# Designing an antibody against a roadblock/LC7 domain, one change at a time

The target is a roadblock/LC7 domain-containing protein from Flavobacteriaceae, and the sequence used here may be one domain of it. Proteins of this family are small and are known from dynein light chains and regulators of small GTPases.

Target: MHPLLQISMIDLNKLKEETGANIVVIADKDGKIIDSINTEYSKNLALMGQAAFSMCNNLLNDISSSSLDQLIARSADNYFIVNKIKSDNLVLIASDNLSRFGLVLKYMNSINNKY

The binder is an antibody Fv, a heavy and a light variable domain, marked H: and L: below. Residues are numbered sequentially along each chain.

Starting design: VH: QVQLQQSGAELARPGASVKLSCKASGYTSISTFMNWVKQRTGQGLEWIGEIHLLLGKIYYNEKFKGKATLTADKSSSTAYMQLSSLTSEDSAVYFCTRPDPRFRKGPSGFAYWGQGTLVTVSA VL: QAVVTQESALTTSPGETVTLTCRSSTGAITTSHSANWVQEKPDHLFTGLIGGTSNRSPGVPARFSGSLIGDKAALTITGAQTEDEAIYFCALFYNNLYVFGGGTKLTVL

The predicted pose of the binder on its target:
């Protein structure tokens, strides 16, 4: 299957709707945007999120010889989540709605199993 | 608040190179991109490319690959653009421009602009 | 590479509502193109007005609004003022790259 066809099957509008995220991005393993909603901040989230994911993955490998599947960063009023999917592409979201965090995390975990 | 100060006008011969600078001051963050834009007299804007000031990632407009080389010095918050193998087609005003570091909702990529640097290429 | 097309010139009067448009050669503009609007006043005075299709930059007057209308991005000035006479550029995002339109000269008489 062509990689772009696989990525085009992820419905970014549904992902945004289900998560309530302000920013929704699909990026490649190097942080280059494949698809996004509201793309200017998405470009910086993709690049910075990939860099952070890679650093945390390296640390986890050193500690436990395991691969990172998901990075979560949370503050008092915001969070972002970076998921690595089976193609080694990244699905990234950022949100200012902490009340839905648990539900969003469950939804993001389901994406890893499907894509 | 955010100020982008560009280097002075350049006069060059065909075949030469020039290096332009853009220094950011005020409320700035290096965790973002600096863009470079070309404006020829009587013509619109052309996006040349951008560089991430912290991570050094560069994206070029294909038209400007080989013509423009973007670099940055994060310790001085300064971005650079070198233009090589100059021709008369490179005569233009060149701008640096960047997003607002405080804007959180889908911020403009081109919120703040430098004053421009005139490059004149003449035989 | 994609071509971004704008009206070359428009004329309006103070107090009128005017809409500038931006069209992509690749088809309908969506929020993924993240339309930006930039104002140029004399002596290369550039100001970013709108990003992400509809988000006003801080300090930009409320009379400026951005939207999608049909297949196009649009900048609407509700109640134009004489100081709004300027050149307006749109820029569209295509997979990590930007393309500027040719610009619209707005005259306010």
């Amino acid at each position: 299957m062509h990689p772009l066809l696989q990525i085009s099957m992820i419905d970014l509008n549904k992902l945004k709707e289900e998560t309530g995220a302000n920013i929704v991005v699909i990026a490649d393993k190097d942080g280059k945007i494949i698809d996004s909603i509201n793309t200017e901040y998405s470009k910086n989230l993709a690049l910075m999120g990939q860099a952070a994911f890679s650093m945390c993955n390296n640390l986890l490998n050193d500690i436990s010889s395991s691969s990172l599947d998901q990075l979560i960063a949370r503050s008092a009023d915001n969070y972002f989540i970076v998921n690595k999917i089976k193609s080694d592409n990244l699905v990234l979201i950022a949100s200012d709605n902490l009340s839905r965090f648990g539900l969003v995390l469950k939804y993001m975990n389901s994406i890893n199993n499907k894509y | 608040q955010v100020q982008l100060q560009q280097s002075g006008a350049e006069l060059a011969r065909p075949g030469a190179s020039v290096k332009l600078s853009c220094k950011a001051s005020g409320y700035t963050s290096i965790s973002t991109f600096m863009n470079w834009v070309k404006q020829r007299t009587g013509q619109g804007l052309e996006w040349i490319g951008e560089i991430h000031l912290l991570l050094g990632k560069i994206y070029y407009n294909e038209k400007f690959k080989g013509k423009a080389t973007l670099t940055a010095d994060k310790s001085s918050s300064t971005a650079y653009m070198q233009l090589s193998s100059l021709t008369s087609e490179d005569s233009a005003v060149y701008f640096c421009t960047r997003p607002d570091p405080r804007f959180r909702k889908g911020p403009s990529g081109f919120a703040y602009w430098g004053q421009g640097t005139l490059v004149t290429v003449s035989a | 590479q994609a071509v971004v097309t704008q009206e070359s010139a428009l004329t309006t009067s103070p107090g009128e509502t005017v809409t500038l448009t931006c069209r992509s050669s690749t088809g309908a503009i969506t929020t993924s193109h993240s339309a930006n609007w930039v104002q140029e006043k004399p002596d290369h005075l550039f100001t970013g007005l709108i990003g992400g299709t509809s988000n006003r930059s801080p300090g930009v007057p409320a009379r400026f609004s951005g939207s999608l209308i049909g297949d196009k991005a649009a900048l609407t000035i509700t109640g134009a003022q004489t100081e709004d006479e300027a050149i307006y550029f749109c820029a569209l995002f295509y997979n990590n790259l930007y393309v500027f339109g040719g610009g619209t000269k707005l005259t306010v008489l």

Everything reported here, structures and binding outcomes alike, was computed by prediction and not measured at the bench.

The site centers on a target helix running from Thr39 to Ala51. Its early part is polar and charged, with Glu40, Tyr41, Lys43 and Asn44; further along come the nonpolar Leu47 and Met48. Nearby loops add Lys32, Ile33 and Asp96, and a strand adds Asn22 and Ile23.

In the starting model, the heavy chain covers much of the helix. H:Phe33 packs on target Lys43 and Leu47, H:Glu50 forms a salt bridge with Lys43, H:His52 hydrogen-bonds to Asn44, and H:Leu54 and H:Leu55 cover Met48. The light chain works around Glu40 and the Lys32 loop, through L:Ser34, L:Asn36, L:Phe93 and L:Asn96. This starting design is the first reference; a design replaces it only if it is predicted to bind better.

## 1. H:Met34 to Ile

This change in CDR-H1 leaves predicted affinity about where it was, so the starting design remains the reference. Neither methionine nor isoleucine makes a steady contact with the target. Both are nonpolar, and swapping one for the other away from the contact surface probably asks little of the interface.

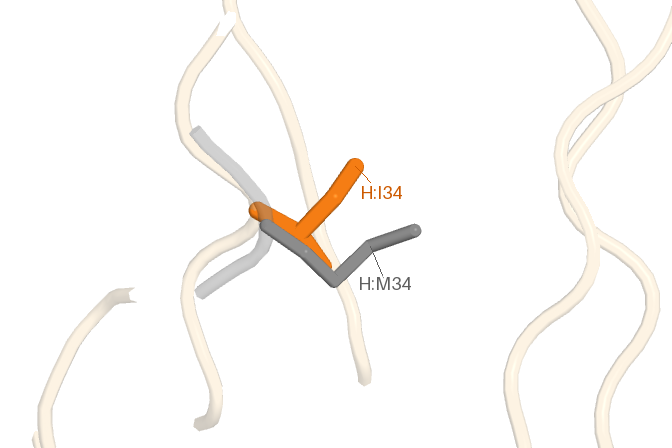
H:Met34 to Ile, with the old side chain in gray and the new one in orange; no target residue is close enough to be drawn in blue. Here and below, any dashes link polar atoms that lie close in one sampled model; the text follows the consensus of the predictions, so the two can differ.

## 2. H:Pro101 to Leu

With this change in CDR-H3, the design is predicted to bind more tightly than the starting one, and it becomes the reference. Proline made no steady contact with the target. Leucine packs on target Glu40, Tyr41 and Asn44, and nearby H:Phe103 now packs on Tyr41 too. The added nonpolar contact may contribute, but the model can't separate leucine's arrival from proline's departure.

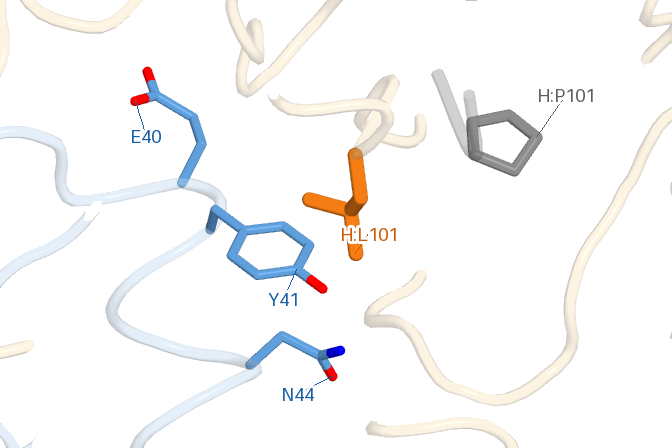
H:Pro101 to Leu, beside target residues Glu40, Tyr41 and Asn44.

## 3. H:Arg104 to Lys

Swapping one positive side chain for another in CDR-H3 makes no real difference to predicted affinity, and the reference stays. Arginine only grazes target Asp96 in the reference, and lysine has no steady contact at all. With so little contact to lose, a flat result is unsurprising.

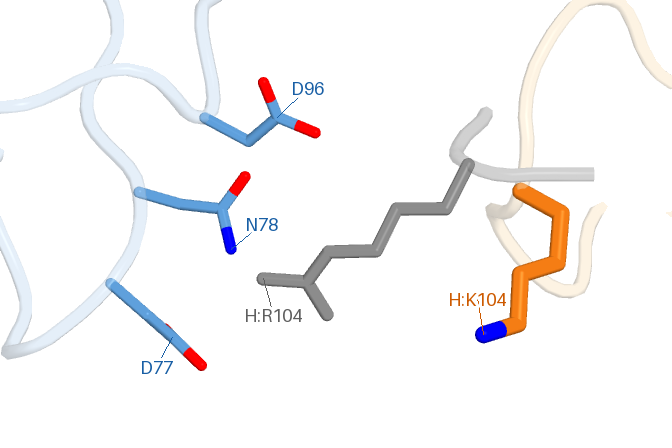
H:Arg104 to Lys, near target residues Asp77, Asn78 and Asp96.

## 4. H:Phe33 to Arg

This CDR-H1 change is expected to hurt badly, and the reference is kept. Phenylalanine packs on target Lys43 and Leu47, in the middle of the heavy chain's contact with the helix. With arginine, the prediction no longer settles on a reliable placement of the binder, so its contacts can't be read. A likely reason is that a positive charge replaces an aromatic ring right beside the positive Lys43.

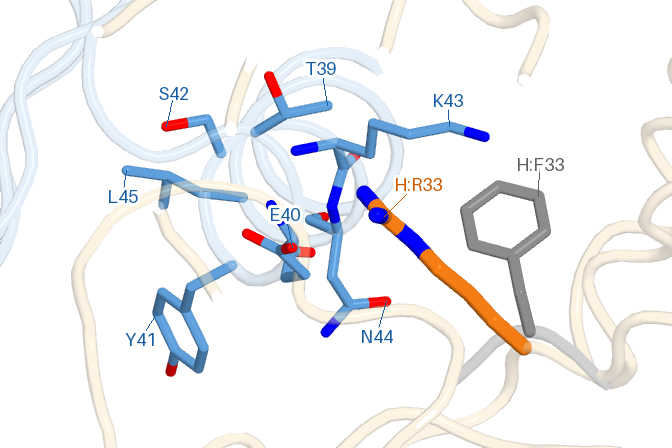
H:Phe33 to Arg, laid onto the earlier design's pose, with target residues including Lys43, Asn44 and Glu40.

## 5. L:Asn96 to Tyr

Here predicted affinity rises, and the design with tyrosine in CDR-L3 becomes the reference. Asparagine already packed on target Lys32 and Ile33, and its side chain hydrogen-bonded to the backbone of Ile33. Tyrosine keeps all of that and also packs on Lys43. Some contacts from L:Ser32 and L:Ser34 disappear, yet the balance is favorable, perhaps because the larger aromatic side chain covers more of the target while keeping a polar group.

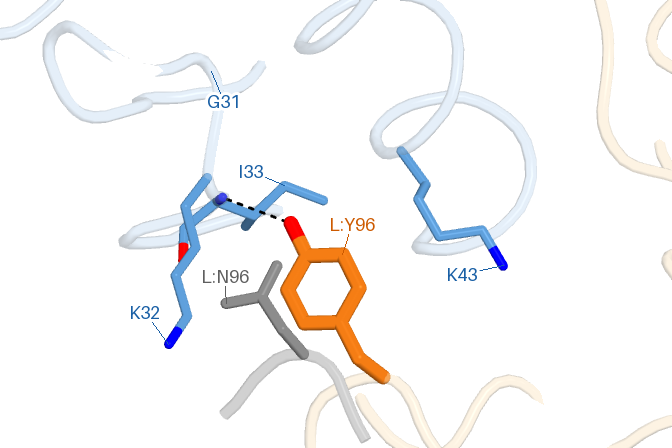
L:Asn96 to Tyr, beside target residues Lys32, Ile33 and Lys43.

## 6. L:Tyr96 to Glu

Placing glutamate at the same position is predicted to diminish binding, so tyrosine stays in the reference. Glutamate gains a salt bridge with target Lys32, a natural match of charges. It gives up the packing on Ile33 and Lys43 and the hydrogen bond to Ile33's backbone, and H:Phe103 loses contacts with Asn22 and Asp96. One new charge pair apparently doesn't repay the lost aromatic contact.

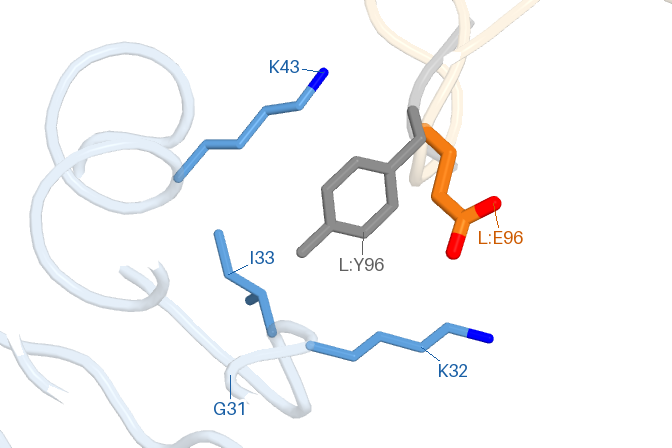
L:Tyr96 to Glu, beside target residues Lys32, Ile33 and Lys43.

## 7. L:Gly52 to Ile, L:Asn95 to Gln, L:Tyr96 to Asn and L:Tyr98 to Phe

Together, these four light-chain changes bring a large predicted loss, and the reference is unchanged. L:Gly52 gives up a backbone hydrogen bond to target Glu40, though isoleucine packs there and on Asn38. L:Asn95 had little contact and glutamine has none that is steady. L:Tyr96 loses its packing on Ile33 and Lys43, and L:Tyr98 loses a hydrogen bond to Lys43, while phenylalanine packs on Glu40. Asparagine at L:96 was already the weaker choice beside tyrosine, which may account for part of the loss; the rest can't be assigned to any one change.

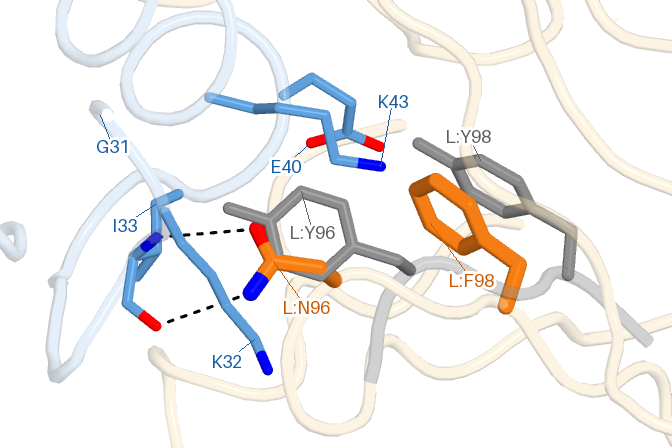
L:Tyr96 to Asn and L:Tyr98 to Phe, two of the four changes, near target residues Lys32, Ile33, Glu40 and Lys43.

## 8. H:Thr32 to Ile

Predicted affinity holds steady with this CDR-H1 change, and the reference carries on. Threonine and isoleucine each make only marginal contact with target Asn44. The extra nonpolar bulk finds nothing new to touch, which fits the result.

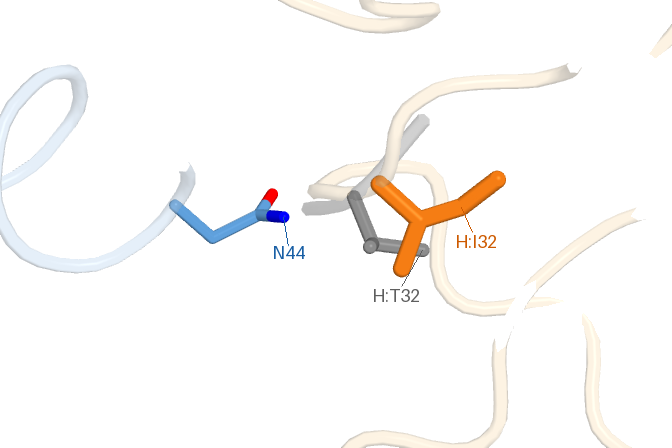
H:Thr32 to Ile, near target residue Asn44.

## 9. H:Leu54 to Ala

Shortening this CDR-H2 side chain is predicted to change little, and leucine stays in the reference. Leucine packs on target Met48, whereas the smaller alanine hardly reaches it. Elsewhere, L:Tyr98 picks up packing on Glu40. The contact with Met48 seems to carry little weight by itself.

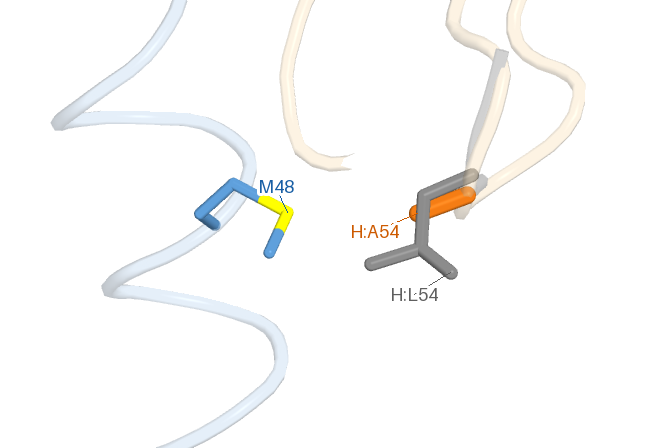
H:Leu54 to Ala, beside target residue Met48.

## 10. H:Gly106 to Tyr

This change in CDR-H3 is predicted to boost binding, and the design becomes the reference. Glycine, with no side chain, only brushed target Tyr41; tyrosine packs on it. The light chain gains as well: L:Phe93 packs on Glu40, L:Tyr96 packs on Thr39, and L:Tyr98 hydrogen-bonds to Glu40. An aromatic side chain filling a thinly covered spot is a plausible source of the gain.

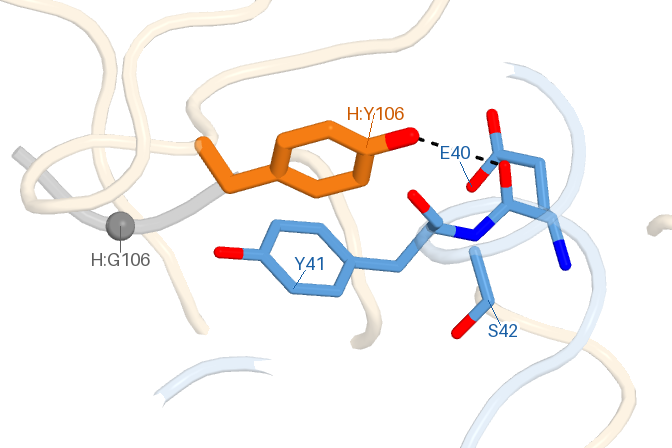
H:Gly106 to Tyr, beside target residues Glu40, Tyr41 and Ser42.

## 11. H:Ser31 to Tyr

No clear shift in predicted affinity follows from this CDR-H1 change, so serine remains. Both residues hydrogen-bond to target Asn44 through their own backbone and pack on Met48. The larger side chain adds no new contact partner, and H:Phe103 loses its packing on Asn78.

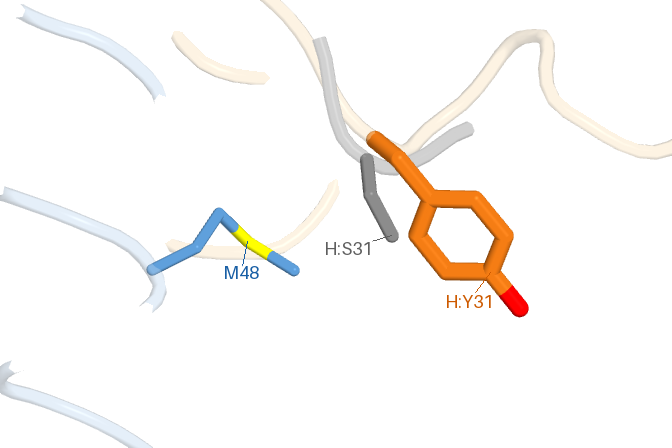
H:Ser31 to Tyr, beside target residue Met48.

## 12. H:Leu101 to Ala

Trimming this leucine leaves the design roughly level with the reference, which keeps it. Leucine packs on target Asn44 and alanine makes no steady contact; H:Phe103 also loses packing on Ile23, Asn78 and Ala94. Those losses would suggest a weaker design, so the contacts don't explain the result. It does hint that the earlier gain at this position owed something to removing proline.

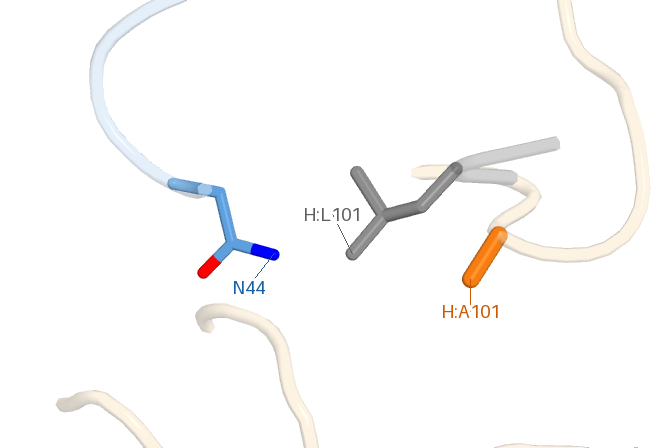
H:Leu101 to Ala, near target residue Asn44.

## 13. H:Leu55 to Ile

This CDR-H2 change is also predicted to be neutral, and leucine is retained. Leucine packs on target Leu47, Met48 and Ala51, while isoleucine keeps only Leu47. The two side chains are equally nonpolar and similar in size, which may be why the narrower contact costs so little.

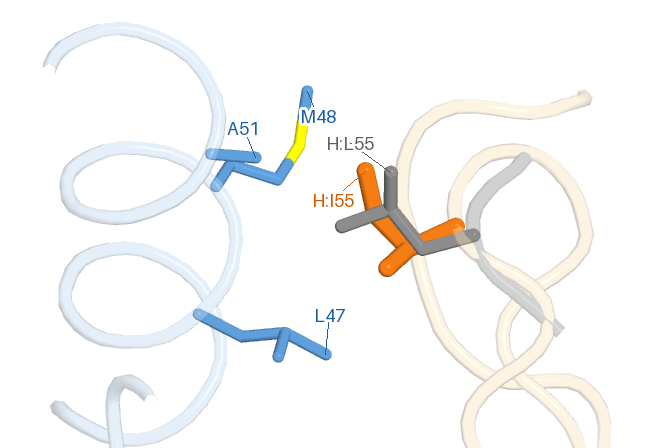
H:Leu55 to Ile, beside target residues Leu47, Met48 and Ala51.

## 14. H:Ser31 to Tyr, H:Thr32 to Gly, H:Arg104 to Lys and H:Pro107 to Ala

Made together, these four heavy-chain changes give a predicted gain, and the design becomes the reference. H:Tyr31 and H:Gly32 touch the target much as their predecessors did, and H:Lys104 keeps arginine's salt bridge with target Asp96. H:Ala107 adds a backbone hydrogen bond to Tyr41, where proline had no steady contact. H:Tyr106 gains a hydrogen bond to Glu40, and L:Gly51 and L:Asn55 gain ones to Tyr41. The tyrosine and the lysine were each neutral alone against earlier references, so the gain may lie in the other two changes or in the combination; no design here separates them.

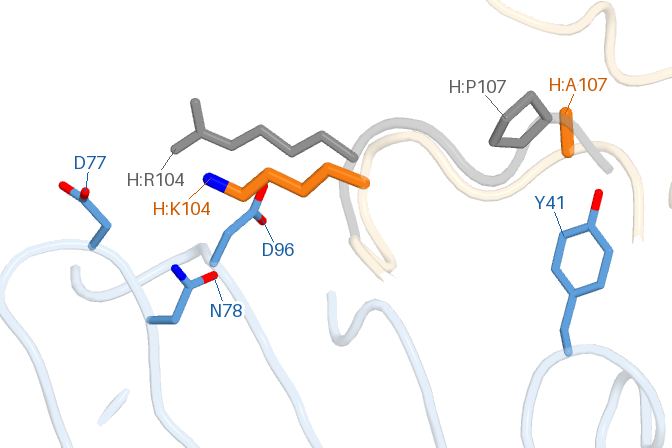
H:Arg104 to Lys and H:Pro107 to Ala, two of the four changes, near target residues Tyr41, Asp77, Asn78 and Asp96.

## The best design

The design from that last set is the overall best, with predicted affinity far above the starting design's. It carries H:Tyr31, H:Gly32, H:Leu101, H:Lys104, H:Tyr106, H:Ala107 and L:Tyr96.

Final design: VH: QVQLQQSGAELARPGASVKLSCKASGYTSIYGFMNWVKQRTGQGLEWIGEIHLLLGKIYYNEKFKGKATLTADKSSSTAYMQLSSLTSEDSAVYFCTRPDLRFKKYASGFAYWGQGTLVTVSA VL: QAVVTQESALTTSPGETVTLTCRSSTGAITTSHSANWVQEKPDHLFTGLIGGTSNRSPGVPARFSGSLIGDKAALTITGAQTEDEAIYFCALFYNYLYVFGGGTKLTVL

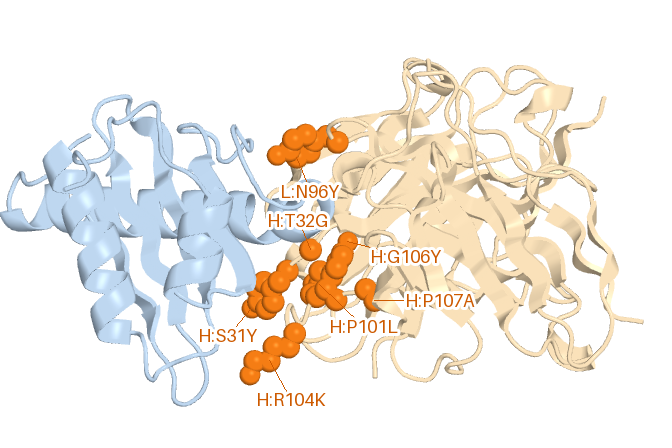
The whole final complex, with the target in pale blue, the binder in pale orange, and side chains that differ from the start as orange spheres.

## What this target wants from a binder

The predictions favor aromatic side chains at a few key positions. H:33 should keep its phenylalanine against target Lys43 and Leu47; arginine there is the one single change with a large predicted loss. L:96 favors tyrosine, which combines packing on Lys32 and Lys43 with a hydrogen bond to Ile33's backbone. Asparagine is predicted to be weaker there, and so is glutamate, despite its salt bridge with Lys32. H:106 favors tyrosine over glycine, against Tyr41.

Charge should complement the target's. H:Glu50 pairs with Lys43 in the final model, though no change tested it. At H:104, lysine and arginine look interchangeable, and either can pair with Asp96.

Other positions are more forgiving. Over Leu47 and Met48, H:55 accepts leucine or isoleucine, and H:54 accepts leucine or alanine. H:31 accepts serine or tyrosine. At H:101, leucine is predicted to beat proline, but alanine does about as well as leucine, so avoiding proline may matter more than adding bulk. H:Gly32 and H:Ala107 belong to a favorable set, but their separate effects remain unknown.

What to avoid, on these predictions, is a positive charge at H:33, trading away the tyrosine at L:96 for a lone charge pair, and the combined light-chain changes at L:52, L:95, L:96 and L:98, whose individual costs remain unresolved.